Editing a nanobody against Heat shock protein 15

The target, Heat shock protein 15: MASPESSSPAPIRADVWLWAARFFKTRSLAKQAIDGGKIDLNDGSCKPAKAVHVGDVFRISRGEERLEVEVLALSDKRGPASAAQALYRESEASIAARDAAKAQRKLVGAMAPPGRPDKQARRELRRLKDFM

The starting nanobody: QLQLVESGGGLVQPGGSLRLSCEASGFILGRSSTYWYRQAPGKQRELVAFITSRGYTKYADSVKGRFTISRDNAKNTVYLQMNSLRPEDTAIYYCAKREVTFTSFEKYWGKGTPVTVSS

Here is the predicted structure of the unmutated complex.
């Protein structure tokens, strides 16, 4: 096997899989997200070392984004974006929600005051984005 | 509004079979995962099985080989076929569905359908 991302019988840790699939830039960040309650696996909480299997469903809170993905393949290696995208399939509802969030961010950005906003203005702009 | 309605529960003897149904209104079940949970008296609600939008199925170890989850997209219904029932399968069975919005992960529950396995 040229790549370990195939359906191997060896279990892969949740923190490793989330990193390999490029949801987080580092394994440490993936672990922090899991410990912070940002990750559901199969509609339940998980620990960083929880074994991941093909067909598992992750729900991932990442910044202002919410993703729901089905595991298609296992990997303990972080490859390019195309290889990472082959590890999972995002649900239609998740894609629509992310697209709506992107559109809302662009609308709020287009309404921003001219120039660089101060700390208070940035806080208020962020609040508006979250509300809309 | 999104609604999940379970049916098919009842009283059955050990070794018997039941087929539970979860019919949805207000959405299409096949576009996301659908879950069966159960809750016995005094116990936490536990995941029994789920089916993904692609049709992948997964089962709790305690029910593997005895229970089968399936979906009929034309009827917008998910089923749980329960065979070789045991007294420890006695519980209220719930259908559940997650939705993703740009502000939250939502979870919807049916009202539940009771299953009693007793001689």
């Amino acid at each position: 096997m040229a790549s370990p991302e195939s359906s191997s019988p060896a279990p892969i840790r949740a923190d490793v899989w989330l990193w390999a699939a490029r949801f987080f830039k580092t394994r440490s960040l993936a672990k922090q997200a899991i410990d912070g309650g940002k990750i559901d696996l199969n509609d339940g909480s998980c620990k960083p070392a929880k074994a991941v299997h093909v067909g598992d469903v992750f729900r991932i809170s990442r910044g202002e984004e919410r993703l729901e993905v089905e595991v298609l393949a296992l990997s303990d290696k972080r490859g390019p974006a195309s290889a990472a995208q082959a590890l999972y399939r995002e649900s239609e509802a998740s894609i629509a929600a992310r697209d709506a969030a992107k559109a809302q961010r662009k609308l709020v950005g287009a309404m921003a005051p001219p120039g660089r906003p101060d700390k208070q203005a940035r806080r208020e702009l962020r609040r508006l984005k979250d509300f809309m | 509004q999104l609604q999940l309605v379970e049916s098919g529960g009842g009283l059955v003897q050990p070794g018997g079979s039941l087929r539970l149904s979860c019919e949805a209104s207000g959405f299409i079940l096949g576009r996301s995962s659908t879950y069966w949970y159960r809750q016995a008296p005094g116990k936490q609600r536990e995941l029994v099985a789920f089916i993904t939008s692609r049709g992948y199925t997964k089962y709790a170890d305690s029910v593997k080989g005895r229970f089968t989850i399936s979906r009929d997209n034309a009827k917008n219904t998910v089923y749980l076929q329960m065979n070789s029932l045991r007294p420890e399968d006695t519980a209220i069975y719930y259908c559940a569905k997650r939705e993703v919005t740009f502000t939250s992960f939502e979870k919807y529950w049916g009202k539940g359908t009771p299953v009693t396995v007793s001689s």

The site combines strands, loops and a helix. The target presents acidic side chains (Asp43, Asp56, Glu68, Glu70, Glu92), arginines (Arg59, Arg66, Arg89) and small helical residues (Ala93, Ser94, Ala97, Ala101). The nanobody meets them with all three CDR loops and framework Tyr37. Numbering is sequential along each chain and follows no antibody scheme.

All structures and changes in binding here are computed, and none has been checked by measurement. Each round edits the current lead, initially the starting nanobody.

Round 1. With Tyr56Pro, Phe102Asp and Phe105Tyr, the complex is predicted to form far less readily. In the lead, Tyr56 rests on target Val54 and Gly55, Phe102 on the target helix, and Phe105 on target Arg59, Ile60, Arg66 and Leu67. The variant cannot be placed reliably, but removing two aromatic rings and making another more polar plausibly costs packing.

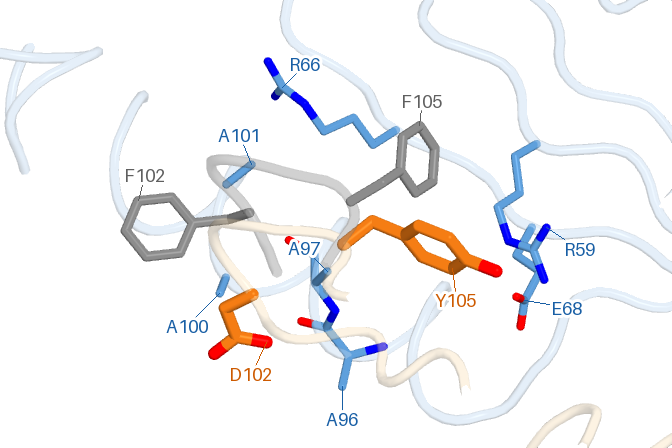
Phe105Tyr and Phe102Asp overlaid on the lead's pose, with old side chains gray, new ones orange, and target residues including Arg59, Arg66 and Ala101 blue. The close-ups each come from a single predicted structure, whose polar contacts are dashed; the text counts only contacts that most of the models share.

Round 2. The Tyr35Asn, Val100Asn, Thr103Asp variant shows a large predicted affinity loss. Binder Tyr35 normally lies against target Asp43 and hydrogen-bonds to target Arg59, while binder Val100 sits between strand and helix. With no dependable pose, I can only infer that asparagine is too short for the first job or too polar for the second.

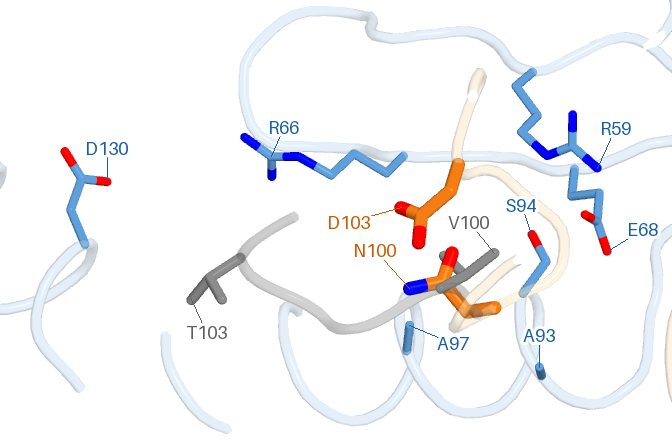
Val100Asn and Thr103Asp overlaid on the lead's pose, near target Arg66, Glu68 and Ala97.

Round 3. The Lys58Thr, Val100Ile, Phe102Met variant is predicted to perform worse than the current lead. Its contacts are uncertain, but threonine cannot keep the salt bridge from binder Lys58 to target Asp56, and methionine replaces a flat ring with a flexible chain. No single edit can be blamed.

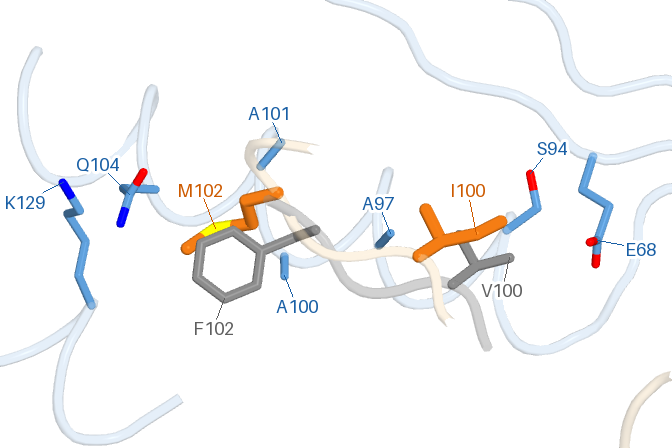
Phe102Met and Val100Ile with target Glu68, Ala97, Ala101 and Gln104.

Round 4. Carrying Arg31Tyr, Arg54Asp and Glu99Ile, the modelled complex appears far less stable than the lead's. The two binder arginines had paired with target Glu92 and Glu70, respectively. No trustworthy pose emerges, though aspartate would probably be repelled by that Glu70.

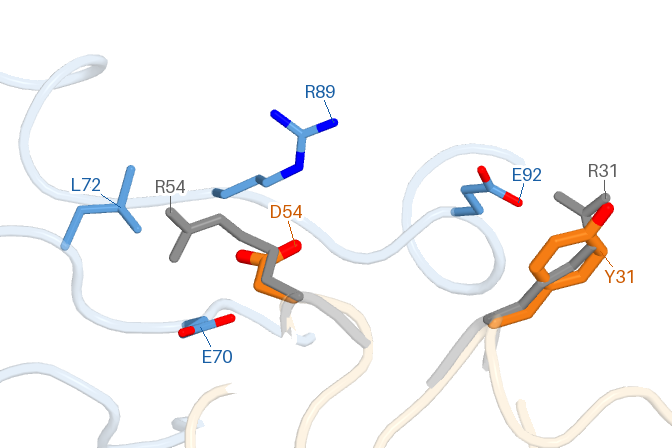
Arg54Asp and Arg31Tyr overlaid on the lead's pose, near target Glu70, Arg89 and Glu92.

Round 5. With Arg31His, Lys58Arg and Glu99Asp, the complex is predicted to form about as readily, so the lead stays. Binder Arg58 preserves the bridge to target Asp56, and binder position 99 still only grazes target Ala93. Binder His31 gives up the bridge to target Glu92, which suggests that this pairing is dispensable.

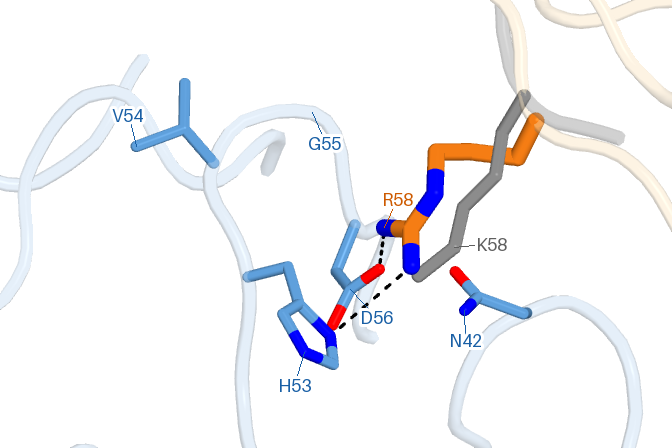
Lys58Arg with target Val54, Gly55 and Asp56.

Round 6. Tyr35Asn, Phe50Arg and Ser104Thr give a large loss in predicted affinity. Binder Tyr35 and Phe50 had covered target Asp43 and Asn42, whereas binder Ser104 made little contact. The new arrangement is unresolved, but stripping both rings from that loop is a likely cost.

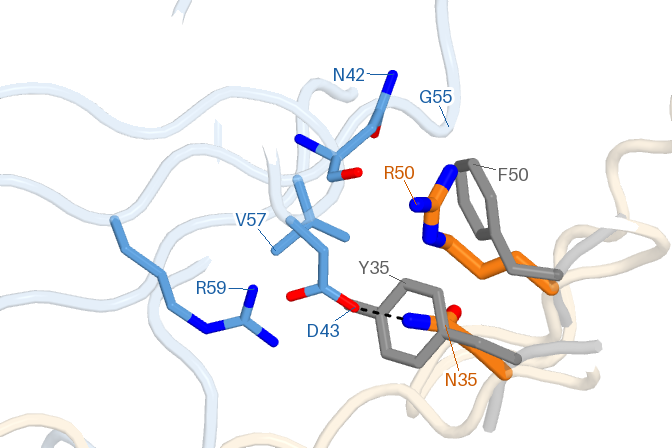
Phe50Arg and Tyr35Asn with target Asn42, Asp43 and Arg59.

Round 7. The Tyr35Arg, Phe102Tyr, Lys107Ala variant is expected to perform far worse than the current lead, and its placement is unclear. Alanine removes the salt bridge from binder Lys107 to target Asp43. The new arginine might pair with that aspartate, but it would also bring positive charge close to target Arg59.

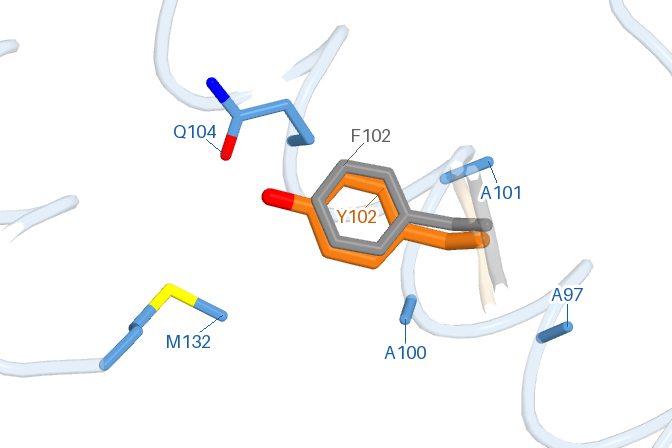
Phe102Tyr with target Ala97, Ala101 and Gln104.

Round 8. Carrying Arg31Phe, Thr103Arg and Phe105Tyr, the modelled complex appears less stable than the lead's. Binder Thr103 had a backbone hydrogen bond with target Arg66, so an arginine there may meet like charge. The hydroxyl of binder Tyr105 may also be awkward to bury, though the model is too uncertain to show either effect.

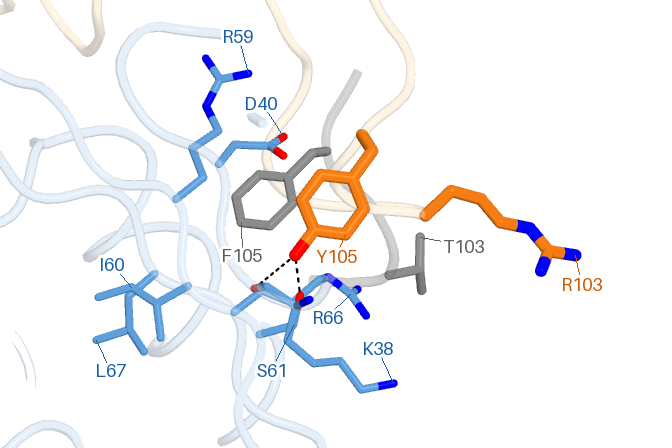
Phe105Tyr and Thr103Arg with target Arg59, Ile60, Arg66 and Leu67.

Round 9. After Phe50Asn, Arg54Lys and Tyr56Leu, the complex is predicted to form far less readily. These CDR2 positions had contacted target Asn42, Glu70 and Val54, respectively, among others. Lysine keeps the charge, so I suspect the loss of two aromatic faces, without a reliable pose to check.

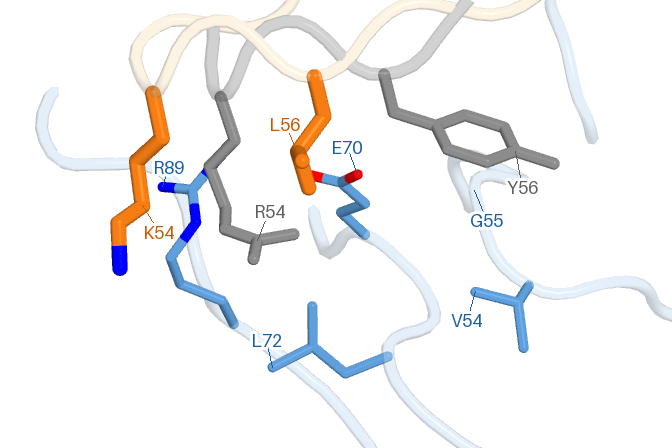
Arg54Lys and Tyr56Leu with target Val54, Gly55, Glu70 and Arg89.

Round 10. For Arg54Asp, Arg98Leu and Phe105Tyr, predicted affinity drops sharply. Binder Arg98 had bridged target Asp40 and Asp43, and leucine offers them no polar partner. The new geometry is unknown, but aspartate would again face target Glu70.

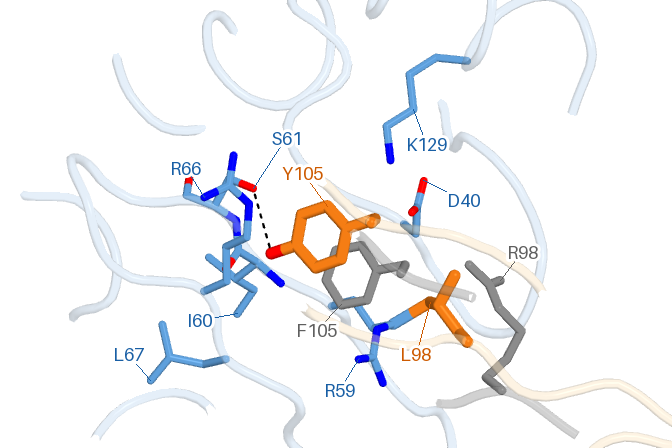
Phe105Tyr and Arg98Leu with target Asp40, Arg59 and Arg66.

Round 11. The Thr101Phe, Phe102Val, Phe105Gly variant is predicted to perform far worse than the current lead and has no well-defined pose. Binder Thr101 was only at the edge of the interface. Glycine deletes the ring lying across the target strands and valine shortens the reach toward the helix, so lost packing is a reasonable explanation.

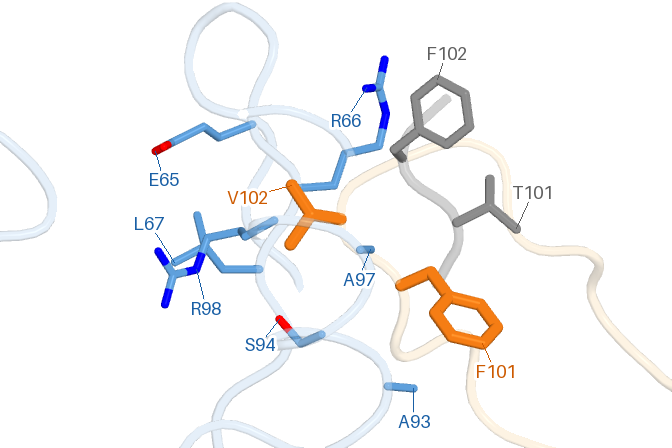
Phe102Val and Thr101Phe overlaid on the lead's pose, near target Arg66, Ser94 and Ala97.

Round 12. Carrying Ser33Arg, Tyr56Leu and Phe102Leu, the modelled complex appears much less stable than the lead's. Binder Ser33 had just brushed target Val57. Arginine may crowd that spot, and leucines may be poor substitutes for flat rings, but the new contacts cannot be assigned.

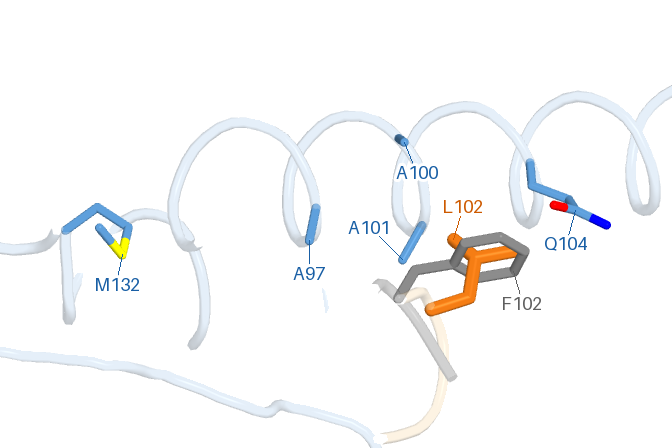
Phe102Leu with target Ala97, Ala101 and Gln104.

Round 13. With Ser32Lys, Val100Leu and Ser104Tyr, the complex is predicted to form far less readily. The binder serines had skimmed target Glu68 and Arg66, and the valine sat against both. All three side chains grow, so crowding is possible, although no settled pose confirms it.

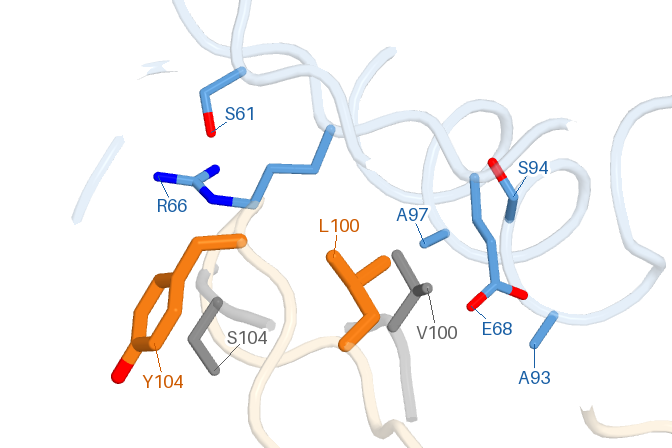
Val100Leu and Ser104Tyr overlaid on the lead's pose, near target Arg66, Glu68 and Ser94.

Round 14. Arg31Asp, Lys58Arg and Arg98Tyr give a predicted affinity gain, and this variant becomes the current lead. Binder Tyr98 gives up the bridges to target Asp40 and Asp43, but hydrogen-bonds to target Asp43 and Arg59 and lies against both. A neutral ring plausibly suits this mixed-charge patch because it no longer repels the arginine.

Binder Asp31 trades a salt bridge for backbone-to-backbone hydrogen bonds with target Glu92 and Ala93, while binder Arg58 holds target Asp56. Binder Val100 also gains contact with target Ala93 and loses target Glu68. The credit belongs to the three edits together.

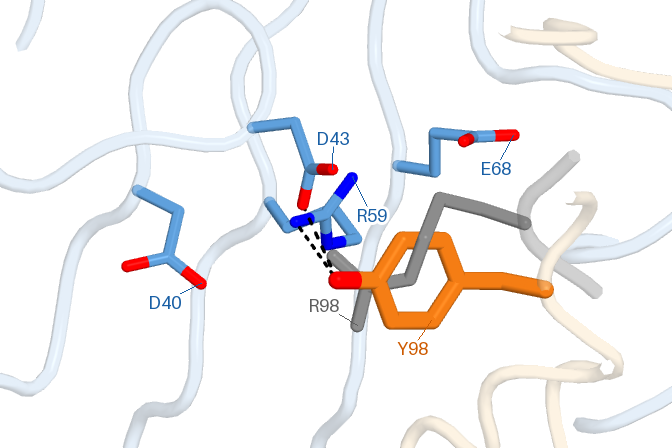
Arg98Tyr with target Asp40, Asp43, Arg59 and Glu68.

Round 15. The Ile28Thr, Leu29Ser, Arg54Leu variant is predicted to perform far worse than the new lead. Binder Leu54 keeps contact with target Glu70 and Arg89 but loses target Leu72. In CDR1, position 28 still makes no lasting contact, Ser29 now meets target Ala93, and Asp31 loses its backbone bonds and packing. Replacing two hydrophobic residues may have reshaped that loop.

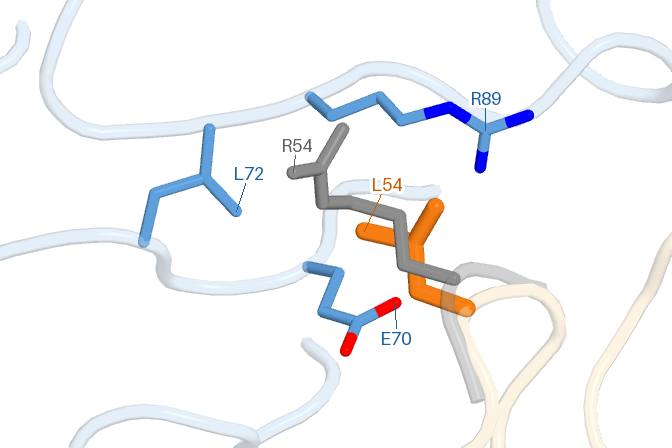
Arg54Leu with target Glu70, Leu72 and Arg89.

Round 16. Carrying Phe50Tyr, Ser53Thr and Phe105Glu, the modelled complex appears far less stable than the lead's. Binder Phe50 had rested against target Asn42 and Val57, and binder Ser53 had no consistent partner. The pose is unreliable, but glutamate seems a poor replacement for a ring covering target Ile60 and Leu67, even with arginines nearby.

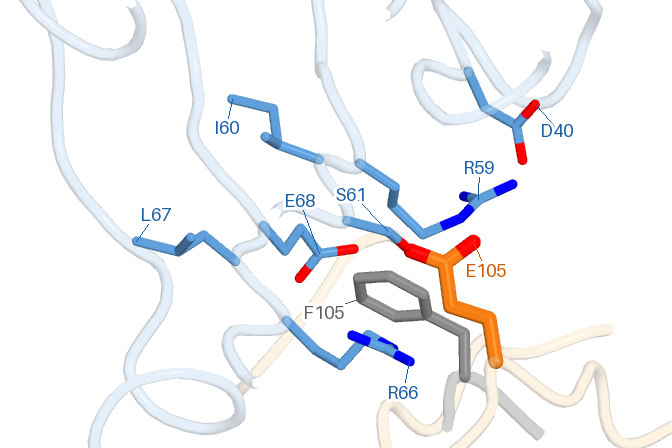
Phe105Glu overlaid on the lead's pose, near target Arg59, Ile60, Arg66 and Leu67.

Round 17. With Ser33Ala, Arg54Leu and Val100Ile, the complex is predicted to form far more readily, and all three edits are kept. Binder Ala33 turns a glancing contact into a backbone hydrogen bond with target Glu68. Binder Leu54 gains one with target Glu70 and sits against target Arg89 without the former like charge. Binder Ile100, one carbon larger, regains target Glu68 while holding the helix.

Arg54Leu and Val100Ile both appeared earlier in losing combinations, so a poor result for a group does not rule out each edit in it.

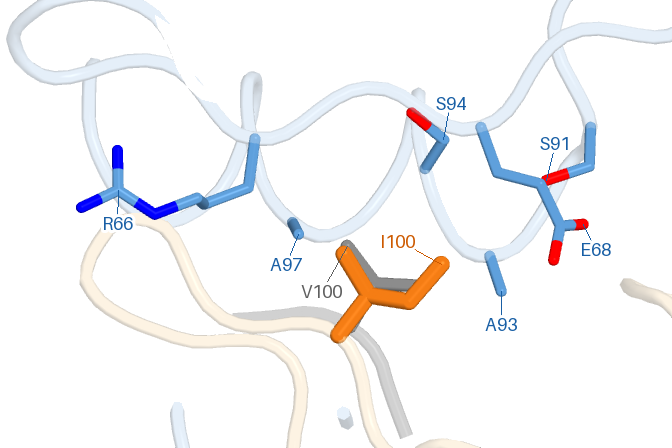
Val100Ile with target Glu68, Ala93, Ser94 and Ala97.

This is the best design overall, predicted to bind far better than the start. It carries Arg31Asp, Ser33Ala, Arg54Leu, Lys58Arg, Arg98Tyr and Val100Ile.

Its sequence: QLQLVESGGGLVQPGGSLRLSCEASGFILGDSATYWYRQAPGKQRELVAFITSLGYTRYADSVKGRFTISRDNAKNTVYLQMNSLRPEDTAIYYCAKYEITFTSFEKYWGKGTPVTVSS

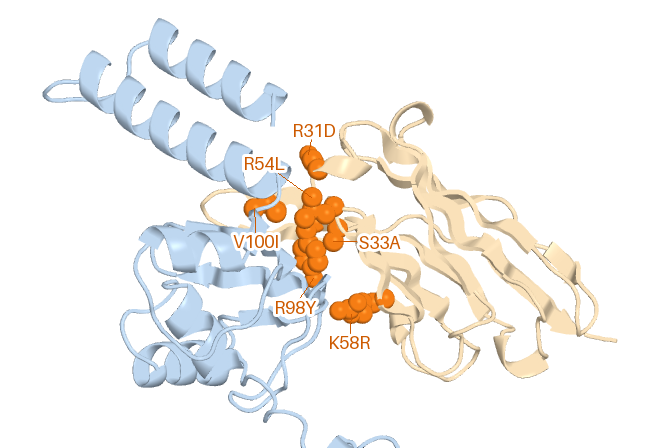
The whole final complex, with the target pale blue, the binder pale orange, and side chains that differ from the start as orange spheres.

For this target, the predictions favor a broad aromatic surface. Binder Tyr35 and Tyr98 supply both packing and hydrogen bonds at the target's Asp43 and Arg59 patch. Binder Phe50 and Tyr56 cover target Asn42, Val54 and Gly55, while binder Phe102 meets the helix and Phe105 the strands. Charge has a place where there is a clear partner, as with lysine or arginine at binder 58 for target Asp56, and binder Lys107 for target Asp43, which also hydrogen-bonds to binder Tyr37.

Elsewhere on the binder, they favor a small residue at 33, a neutral aliphatic one at 54 and isoleucine at 100. They also favor backbone hydrogen bonds at 31, 33, 54 and 103, with small polar Thr52 and Ser53 bonding to target Glu70. They disfavor combinations that replace the original interface aromatics, put aspartate opposite target Glu70, add bulk at binder 32, 33 or 104, or make binder 28 and 29 polar. Because every edit was tried alongside others, each preference for a single position remains an inference.